# Substitutions in a nanobody directed at a CheX-like protein

The target was a chemotaxis phosphatase CheX-like domain-containing protein from Arenicella.

Target sequence: MKDLQHITTFLDGVSRYFAHVSKDRKSLELGTPYLVRNHEQLGLDLTGAIAISGKTKGFVFFSSSRALLKYLLLSLGESEFSDQYMSDIVGEVANTISGNVRKTLGPEFHISTPKVISGHLDNDSLKPERLSYVLPLKWRGNTAQLIVSLDSIDARE

Starting nanobody, numbered sequentially: EVQLQASGGGLVQPGGSLRLSCAASGIISNIIVMSWYRQAPGKQREVVATILGAGITEYQDSVEGRFTISRDMAKNTVYLQMNSLKPEDTAVYFCNAIGYSGGKTDYWGQGTQVTVSS

Predicted starting complex, target first:
């Protein structure tokens, strides 16, 4: 029984990125977490994906609306909102999650370089009958999700 | 100033039941995870049950089917219903809350003793 404790590590990585970008009261807002089956539609406009292996196995996704990514780019001083820049920023958020996982969970976990996915999460590695946790996020009124799909997740819905 | 207060412990015979509660006082924004831990004498503190959000739960194998964690979101209170208690459940039980308000904050309550013996 360790999967829910790991989720706080992933969430901490996302929260640290947004705290770095925003130094005021417009911090990351958390919605009520829920479970979805992996065969259901997952993900928003752009997603940074991290594969985790070793002691536990699976994927962590930071999925975001384009509106949120545009606001992030503005907050970082960028004036261009190309697909390349939005892909780069979603990848940076995912990379922050990876760094926090390495720091907190240690070398027993192998973590991939983030992969950027557009649209639906159509990952053949996800078992369609298994569940994923979805943690809804808002930042300055814009939508994102942290999606956690670990093989060891034992969900009791 | 946030404080967690655990209560409901006591002495009970094997097979009995207890209901623990843990109330948070003060302002806690974005509490995401609440857990019950226990620590038996001479042993490390171990997680017993965890609740994410309003109803996503996870249990230690030795208590699954016997213990139920639940949460009152309006009162920021977590409960542990313990049924079919065994002598190996004897421990001090602690509640924990993890919140996010500009960063991660980890809150611990004072423990409550649960003793299961004849």
């Amino acid at each position: 029984m360790k999967d829910l404790q790991h989720i706080t590590t992933f969430l901490d990585g996302v929260s640290r990125y947004f705290a770095h970008v925003s130094k005021d009261r417009k911090s990351l807002e958390l919605g009520t977490p829920y479970l979805v089956r992996n065969h259901e539609q997952l993900g928003l406009d752009l997603t940074g994906a991290i594969a985790i292996s070793g002691k536990t196995k699976g994927f962590v996704f930071f999925s975001s609306s384009r509106a949120l990514l545009k606001y992030l780019l503005l907050s970082l001083g960028e004036s261009e909102f190309s697909d390349q820049y939005m892909s780069d920023i979603v990848g940076e958020v995912a990379n922050t999650i990876s760094g926090n996982v390495r720091k907190t969970l240690g070398p027993e976990f192998h973590i991939s370089t983030p992969k950027v996915i557009s649209g639906h999460l159509d990952n053949d590695s996800l078992k369609p009958e298994r569940l994923s946790y979805v943690l809804p996020l808002k930042w300055r009124g814009n939508t994102a999700q942290l999606i956690v799909s670990l093989d060891s997740i034992d969900a009791r819905e | 100033e946030v404080q967690l207060q655990a209560s409901g412990g006591g002495l009970v015979q094997p097979g009995g039941s207890l209901r623990l509660s843990c109330a948070a006082s003060g302002i806690i924004s974005n509490i995401i995870v609440m857990s019950w831990y226990r620590q038996a004498p001479g042993k490390q503190r171990e997680v017993v049950a965890t609740i994410l959000g309003a109803g996503i739960t996870e249990y230690q194998d030795s208590v699954e089917g016997r213990f139920t964690i639940s949460r009152d979101m309006a009162k920021n209170t977590v409960y542990l219903q313990m049924n079919s208690l065994k002598p190996e459940d004897t421990a001090v039980y602690f509640c924990n809350a993890i919140g996010y308000s500009g960063g991660k904050t980890d809150y611990w309550g004072q423990g409550t003793q649960v003793t299961v013996s004849s």

All structures and effects on binding were computed, and none was tested experimentally.

## Round 1: T50I + E58W

In the binder's CDR2, T50 rested against target L4, while E58 touched target M1, D3 and L4 and hydrogen-bonded to the backbone of D3 and L4. The T50I + E58W form was predicted to grip the target far less tightly than the starting design, which remained the incumbent. It could not be placed reliably, perhaps because tryptophan cannot accept those hydrogen bonds.

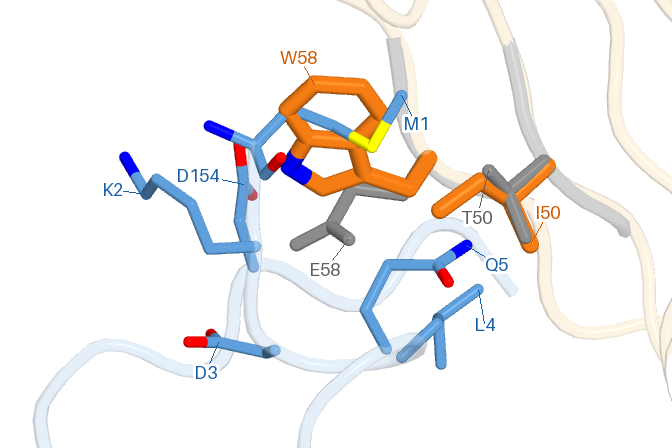
T50I + E58W overlaid on the earlier pose near target M1, D3 and L4, with old side chains gray, new ones orange and target residues blue. These views use one predicted model apiece and draw its polar contacts as dashes; the text follows the consensus of the predictions, so the two can differ.

## Round 2: N30K + L52I

Binder N30 in CDR1 grazed the target's L28–L30 loop, and L52 in CDR2 lay against target L4, P33 and Y133. Predicted affinity fell sharply, and the pair was discarded. No dependable binding mode emerged. Isoleucine branches closer to the backbone than leucine and may have fitted poorly, although the lysine could also have been responsible.

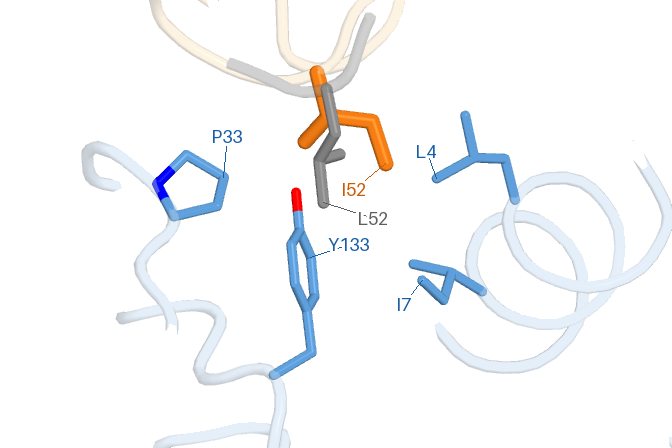
L52I with target L4, I7, P33 and Y133.

## Round 3: S29N + G55N

Neither S29 in CDR1 nor G55 in CDR2 touched the target consistently. Set against the incumbent, the variant was predicted to bind tighter, and it took over. The asparagines made no lasting contacts either, leaving the gain unexplained.

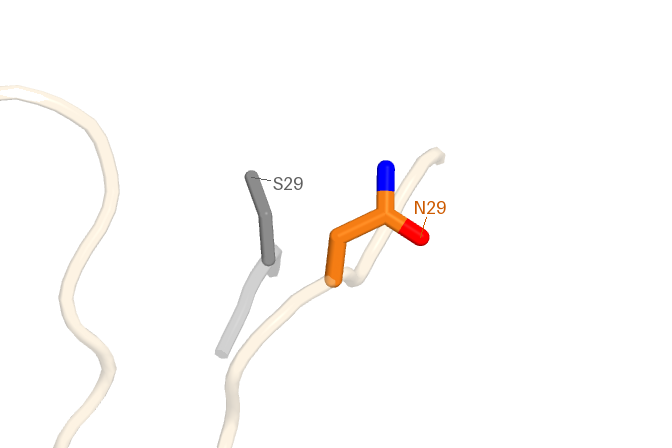
S29N, with no target residue near enough to draw.

## Round 4: G53V + E58W

In CDR2, G53 brushed target T32 and P33, while E58 hydrogen-bonded to the backbone of target L4. The computed comparison with the incumbent came out far worse, and neither substitution was kept. The complex was too uncertain to interpret; crowding by valine and loss of the glutamate were both plausible causes.

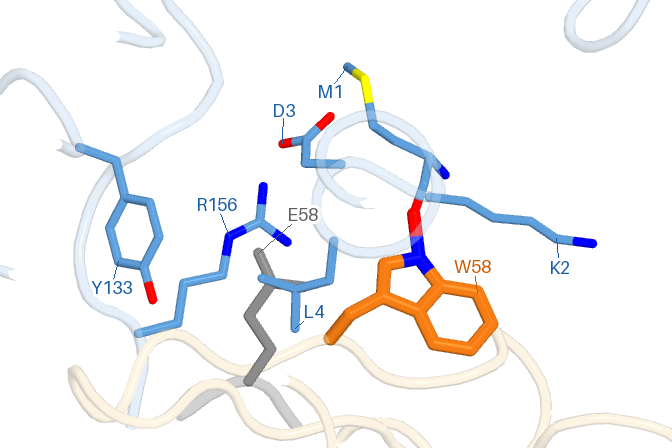
E58W with target M1, D3, L4 and Y133.

## Round 5: I32L + Y100F

Binder I32 in CDR1 contacted target L30 and P33, and Y100 in CDR3 contacted target L11, S15 and L30. This form was predicted to hold the target more tightly and became the incumbent.

The leucine kept the same partners, while F100 met target T8, L11, D12 and L30. Binder N30 also gained a hydrogen bond to the backbone of target L28. Shedding the hydroxyl may have let the ring settle against the helix, although neither substitution was tested alone.

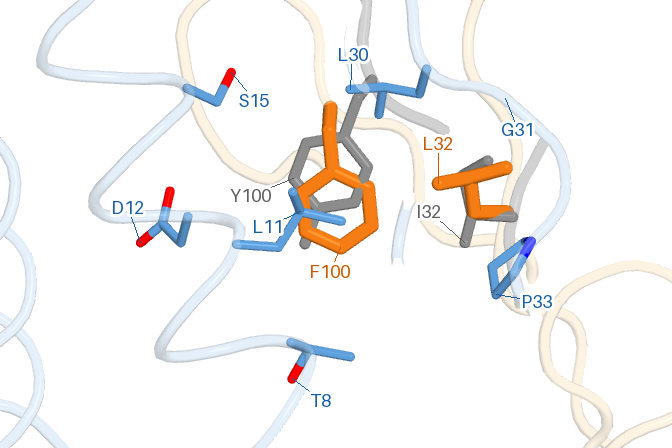
I32L + Y100F with target T8, L11, D12, L30 and P33.

## Round 6: I28T + G102D

I28 in CDR1 had no regular partner, and G102 in CDR3 skimmed target S15, R16 and A19. Modelled affinity improved, and both substitutions were carried forward. D102 now rested on target A19. Its negative charge may have suited the nearby target R16, but no salt bridge appeared.

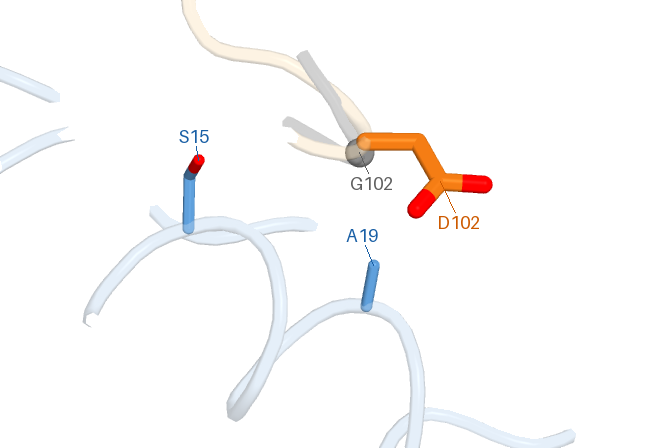
G102D with target S15 and A19.

## Round 7: L52E + Y59F

In CDR2, L52 sat among target L4, I7 and P33, whereas Y59 scarcely reached target M1. The variant was expected to bind far more weakly than the incumbent and was dropped. It found no convincing placement, probably reflecting the cost of burying a carboxylate among nonpolar side chains.

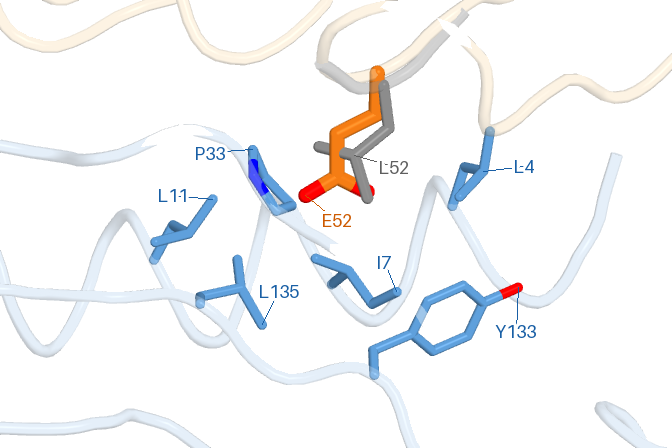
L52E overlaid on the earlier pose near target L4, I7, P33 and Y133.

## Round 8: I98L + G99R

In CDR3, I98 lightly touched target T8, and G99 made no persistent contact. Predicted binding was better than the incumbent's, so the pair was adopted. L98 packed against target T8 and binder L52 regained target Y133, while R99 found no steady partner. Closer packing was a likely explanation, though an indirect effect of arginine remained possible.

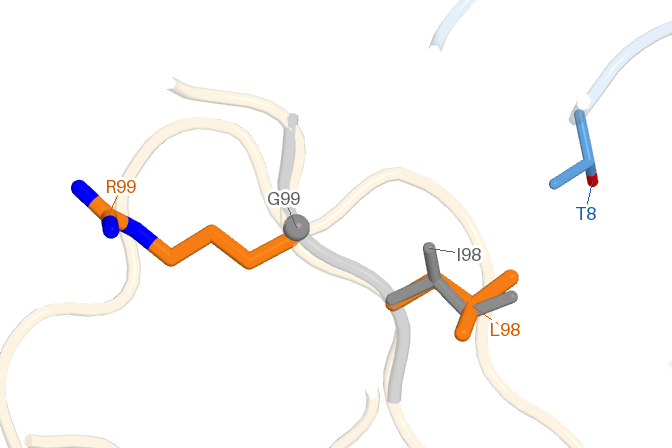
I98L + G99R with target T8.

## Round 9: L52Y + I56F

Binder L52 contacted target L4, I7, P33 and Y133, and its CDR2 neighbour I56 lay on the target strand residues Y34, L35 and Y133. The doubly aromatic form was predicted to grip far less tightly and was rejected. The nanobody adopted a different pose, with Y52 on target E92 and F56 on target H20, suggesting that the original site could not accommodate both rings.

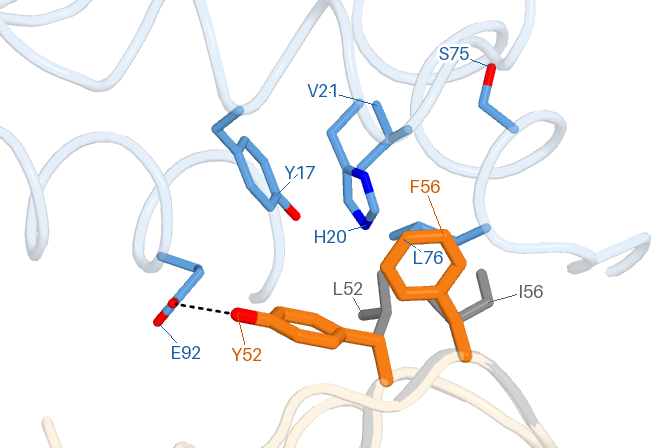
L52Y + I56F near target H20 and E92, with the old binder overlaid on the new pose.

## Round 10: I56V + G103S

Binder I56 covered target Y34, L35 and Y133, and the backbone of G103 in CDR3 hydrogen-bonded to target S15. Computed affinity was greatly reduced, so the incumbent stayed. V56 no longer reached target Y34, S103 lacked the hydrogen bond, and binder D102 left target A19. Valine may have been too short, and the loop may have needed glycine's backbone freedom.

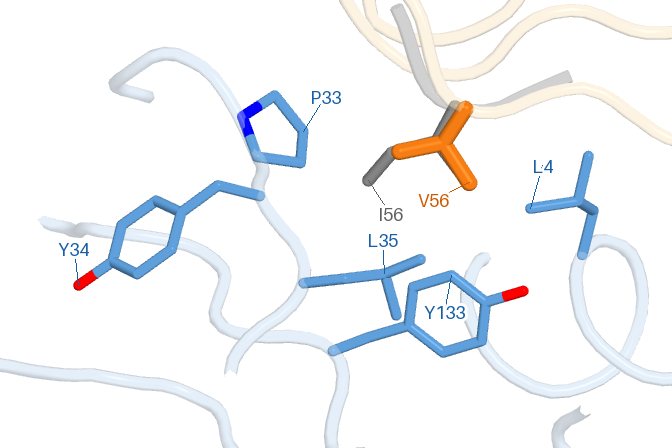
I56V with target Y34, L35 and Y133.

## Round 11: E58D + G103D

Binder E58 hydrogen-bonded to the backbone of target D3 and L4, and binder G103 to target S15. Relative to the incumbent, the variant was predicted to bind much more weakly and was set aside. D58 bonded to the backbone of target M1 instead, and D103 formed a salt bridge with target R16. These contacts apparently did not repay the loss of the original hydrogen bonds.

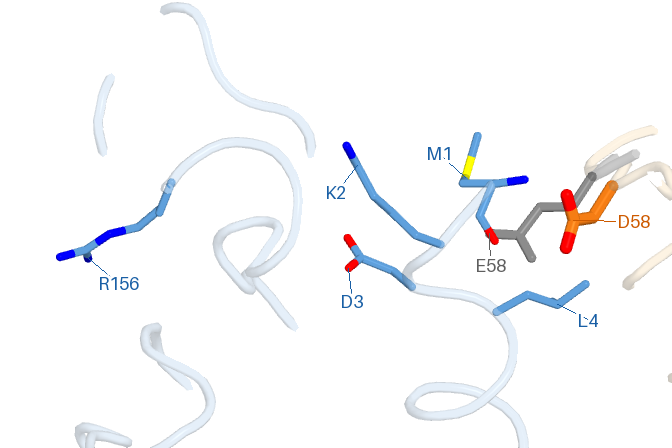
E58D with target M1, D3 and L4.

## Round 12: L32T + G53T

Binder L32 nestled against target L11, L30 and P33, while binder G53 just reached target T32 and P33. Modelled binding was far worse than the incumbent's, and the pair was discarded. T53 pressed on target P33, binder T32 had no stable contact, and the pose shifted, drawing binder L52 off target L4 and I7. Lost hydrophobic surface, added bulk at position 53, or both may have caused the movement.

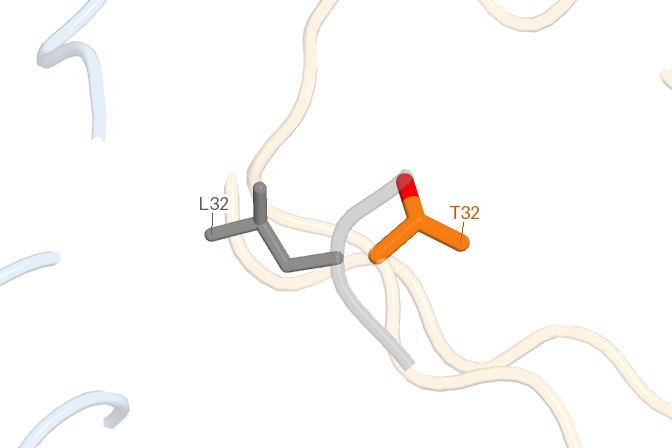
L32T with the old binder overlaid on the new pose and no target residue close enough to draw.

## Round 13: G53A + D102G

Binder G53 bordered target T32 and P33, and binder D102 touched target A19. This form was expected to hold the target much less tightly and was not retained. Its placement was unreliable. Even a methyl group might have crowded the target loop, or the added glycine might have loosened CDR3.

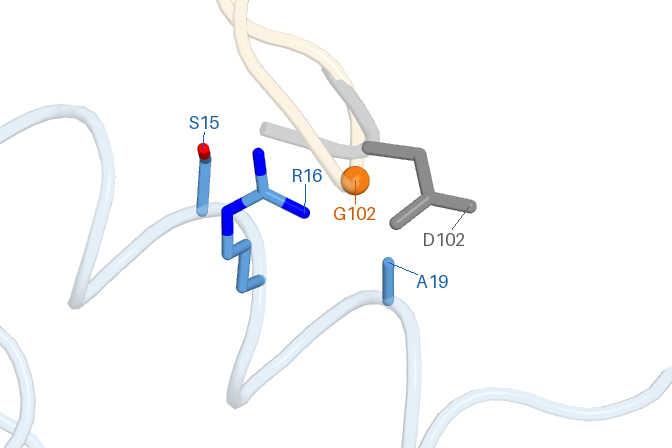
D102G overlaid on the earlier pose near target S15, R16 and A19.

## Round 14: T50W + T57E

In CDR2, T50 leaned on target L4, which T57 only grazed. Predicted affinity was essentially unchanged, and the incumbent stood. W50 reached target M1, L4 and Q5, while E57 had no consistent partner. Position 50 thus appeared to have room for bulk, pointing to E58W as the likelier problem in round 1.

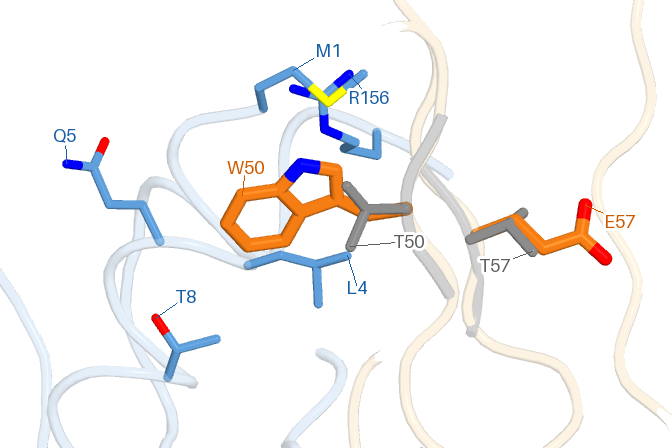
T50W + T57E with target M1, L4 and Q5.

## Round 15: S101T + D106E

In CDR3, S101 brushed target S15 and A19, and D106 made no sustained contact. Variant and incumbent were predicted to bind about equally, so the incumbent was kept. The contacts were unaltered, as seemed reasonable for conservative substitutions at the periphery.

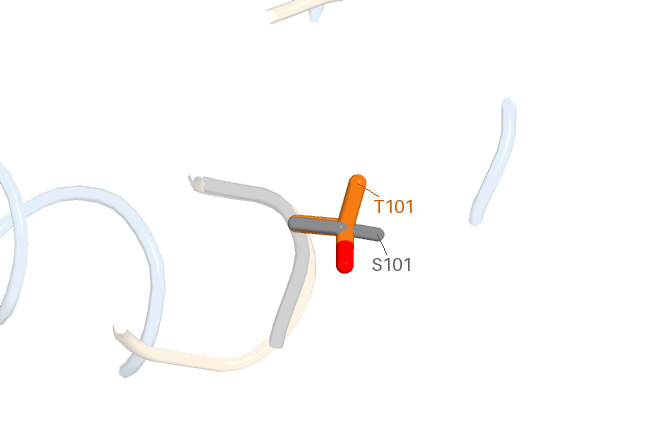
S101T, with no target residue within drawing range.

## Round 16: F100S + G103D

Binder F100 lay across target T8, L11, D12 and L30, and binder G103 hydrogen-bonded to target S15. Computed binding compared very poorly with the incumbent's, and the pair was rejected. No trustworthy complex resulted. Serine presumably could not replace the ring's nonpolar surface, although G103D had also accompanied the loss in round 11.

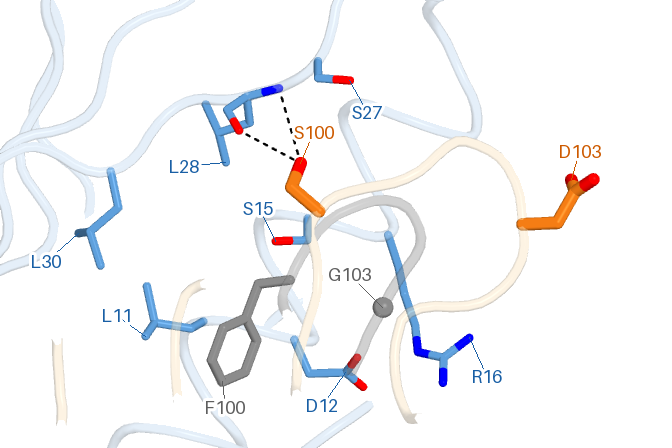
F100S + G103D with target L11, D12, S15, R16 and L30.

## Round 17: G53L + Y59R

Both CDR2 residues made only glancing contacts, G53 with target T32 and P33, and Y59 with target M1. The substituted form had a far weaker predicted grip and was dropped. L53 packed against target T32 and P33, but binder L32 lost target P33, and binder L52 lost target I7 and Y133. The new leucine may have wedged its neighbours away.

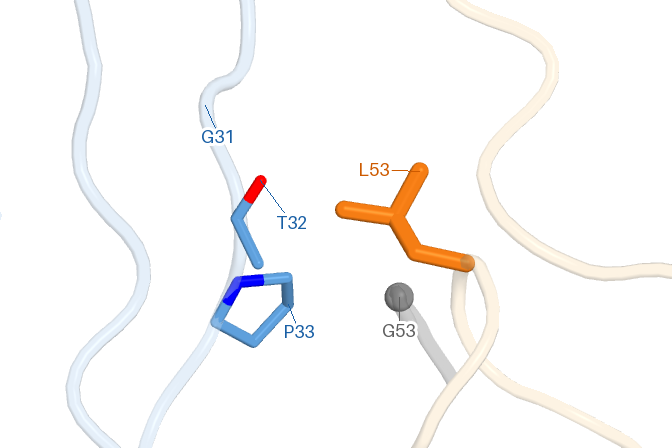
G53L with target G31, T32 and P33.

## Round 18: E58F + L98H

Binder E58 engaged target M1, D3 and L4, and binder L98 touched target T8. Expected affinity dropped steeply, leaving the incumbent in place. In a shifted pose, F58 contacted target M1, L4, Y133 and A155, and H98 hydrogen-bonded to target D12. The hydrogen bonds from binder positions 58, 103 and 104 disappeared, which probably outweighed these additions.

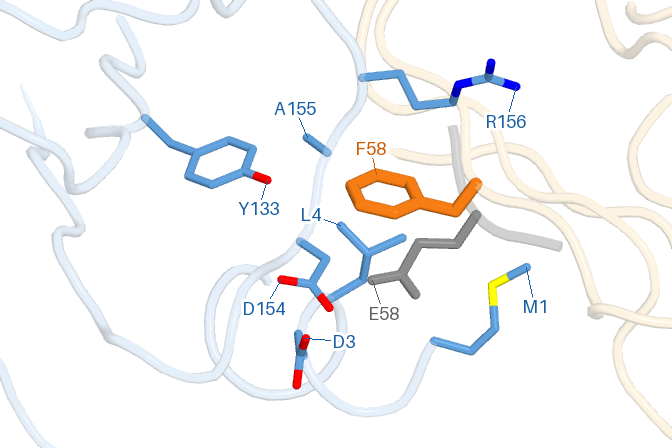
E58F with target M1, L4, Y133 and A155.

## The resulting design and the target's preferences

The best design arose in round 8 and carried I28T + S29N + I32L + G55N + I98L + G99R + Y100F + G102D. It was predicted to bind far better than the starting nanobody.

Final sequence: EVQLQASGGGLVQPGGSLRLSCAASGITNNILVMSWYRQAPGKQREVVATILGANITEYQDSVEGRFTISRDMAKNTVYLQMNSLKPEDTAVYFCNALRFSDGKTDYWGQGTQVTVSS

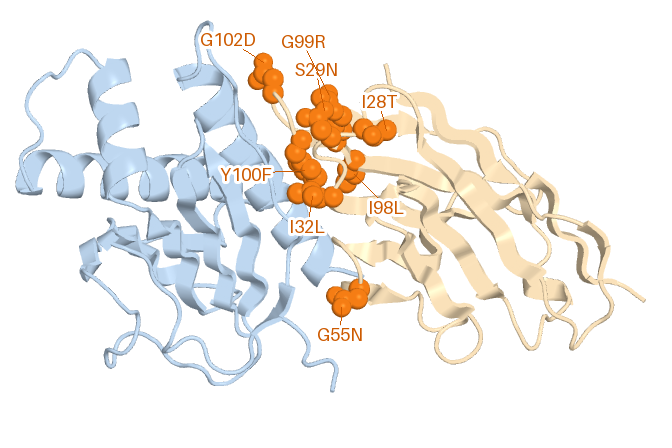
The final complex, with the target pale blue, the binder pale orange and side chains differing from the start as orange spheres.

The predictions favored closely fitted hydrophobic side chains on the binder: leucine at 52 against target L4, I7, P33 and Y133, isoleucine at 56 on the strands, and leucines at 32 and 98 with phenylalanine at 100 across target T8, L11, L30 and P33. They also favored glutamate at 58, long enough to reach the backbone at the start of the helix despite the like charge of target D3. Glycine was preferred at 53, where space seemed scarce, and at 103, whose backbone bonded to target S15.

The changes to avoid were any enlargement of binder positions 53 or 103, replacement of E58, altered shape or charge at 52, altered size at 56, and small polar residues at 32 or 100. Positions 50, 57, 101 and 106 appeared more tolerant. Because substitutions came in pairs, these assignments remained inferences, best supported at 52, 53, 58 and 103, where different replacements repeatedly accompanied large predicted losses.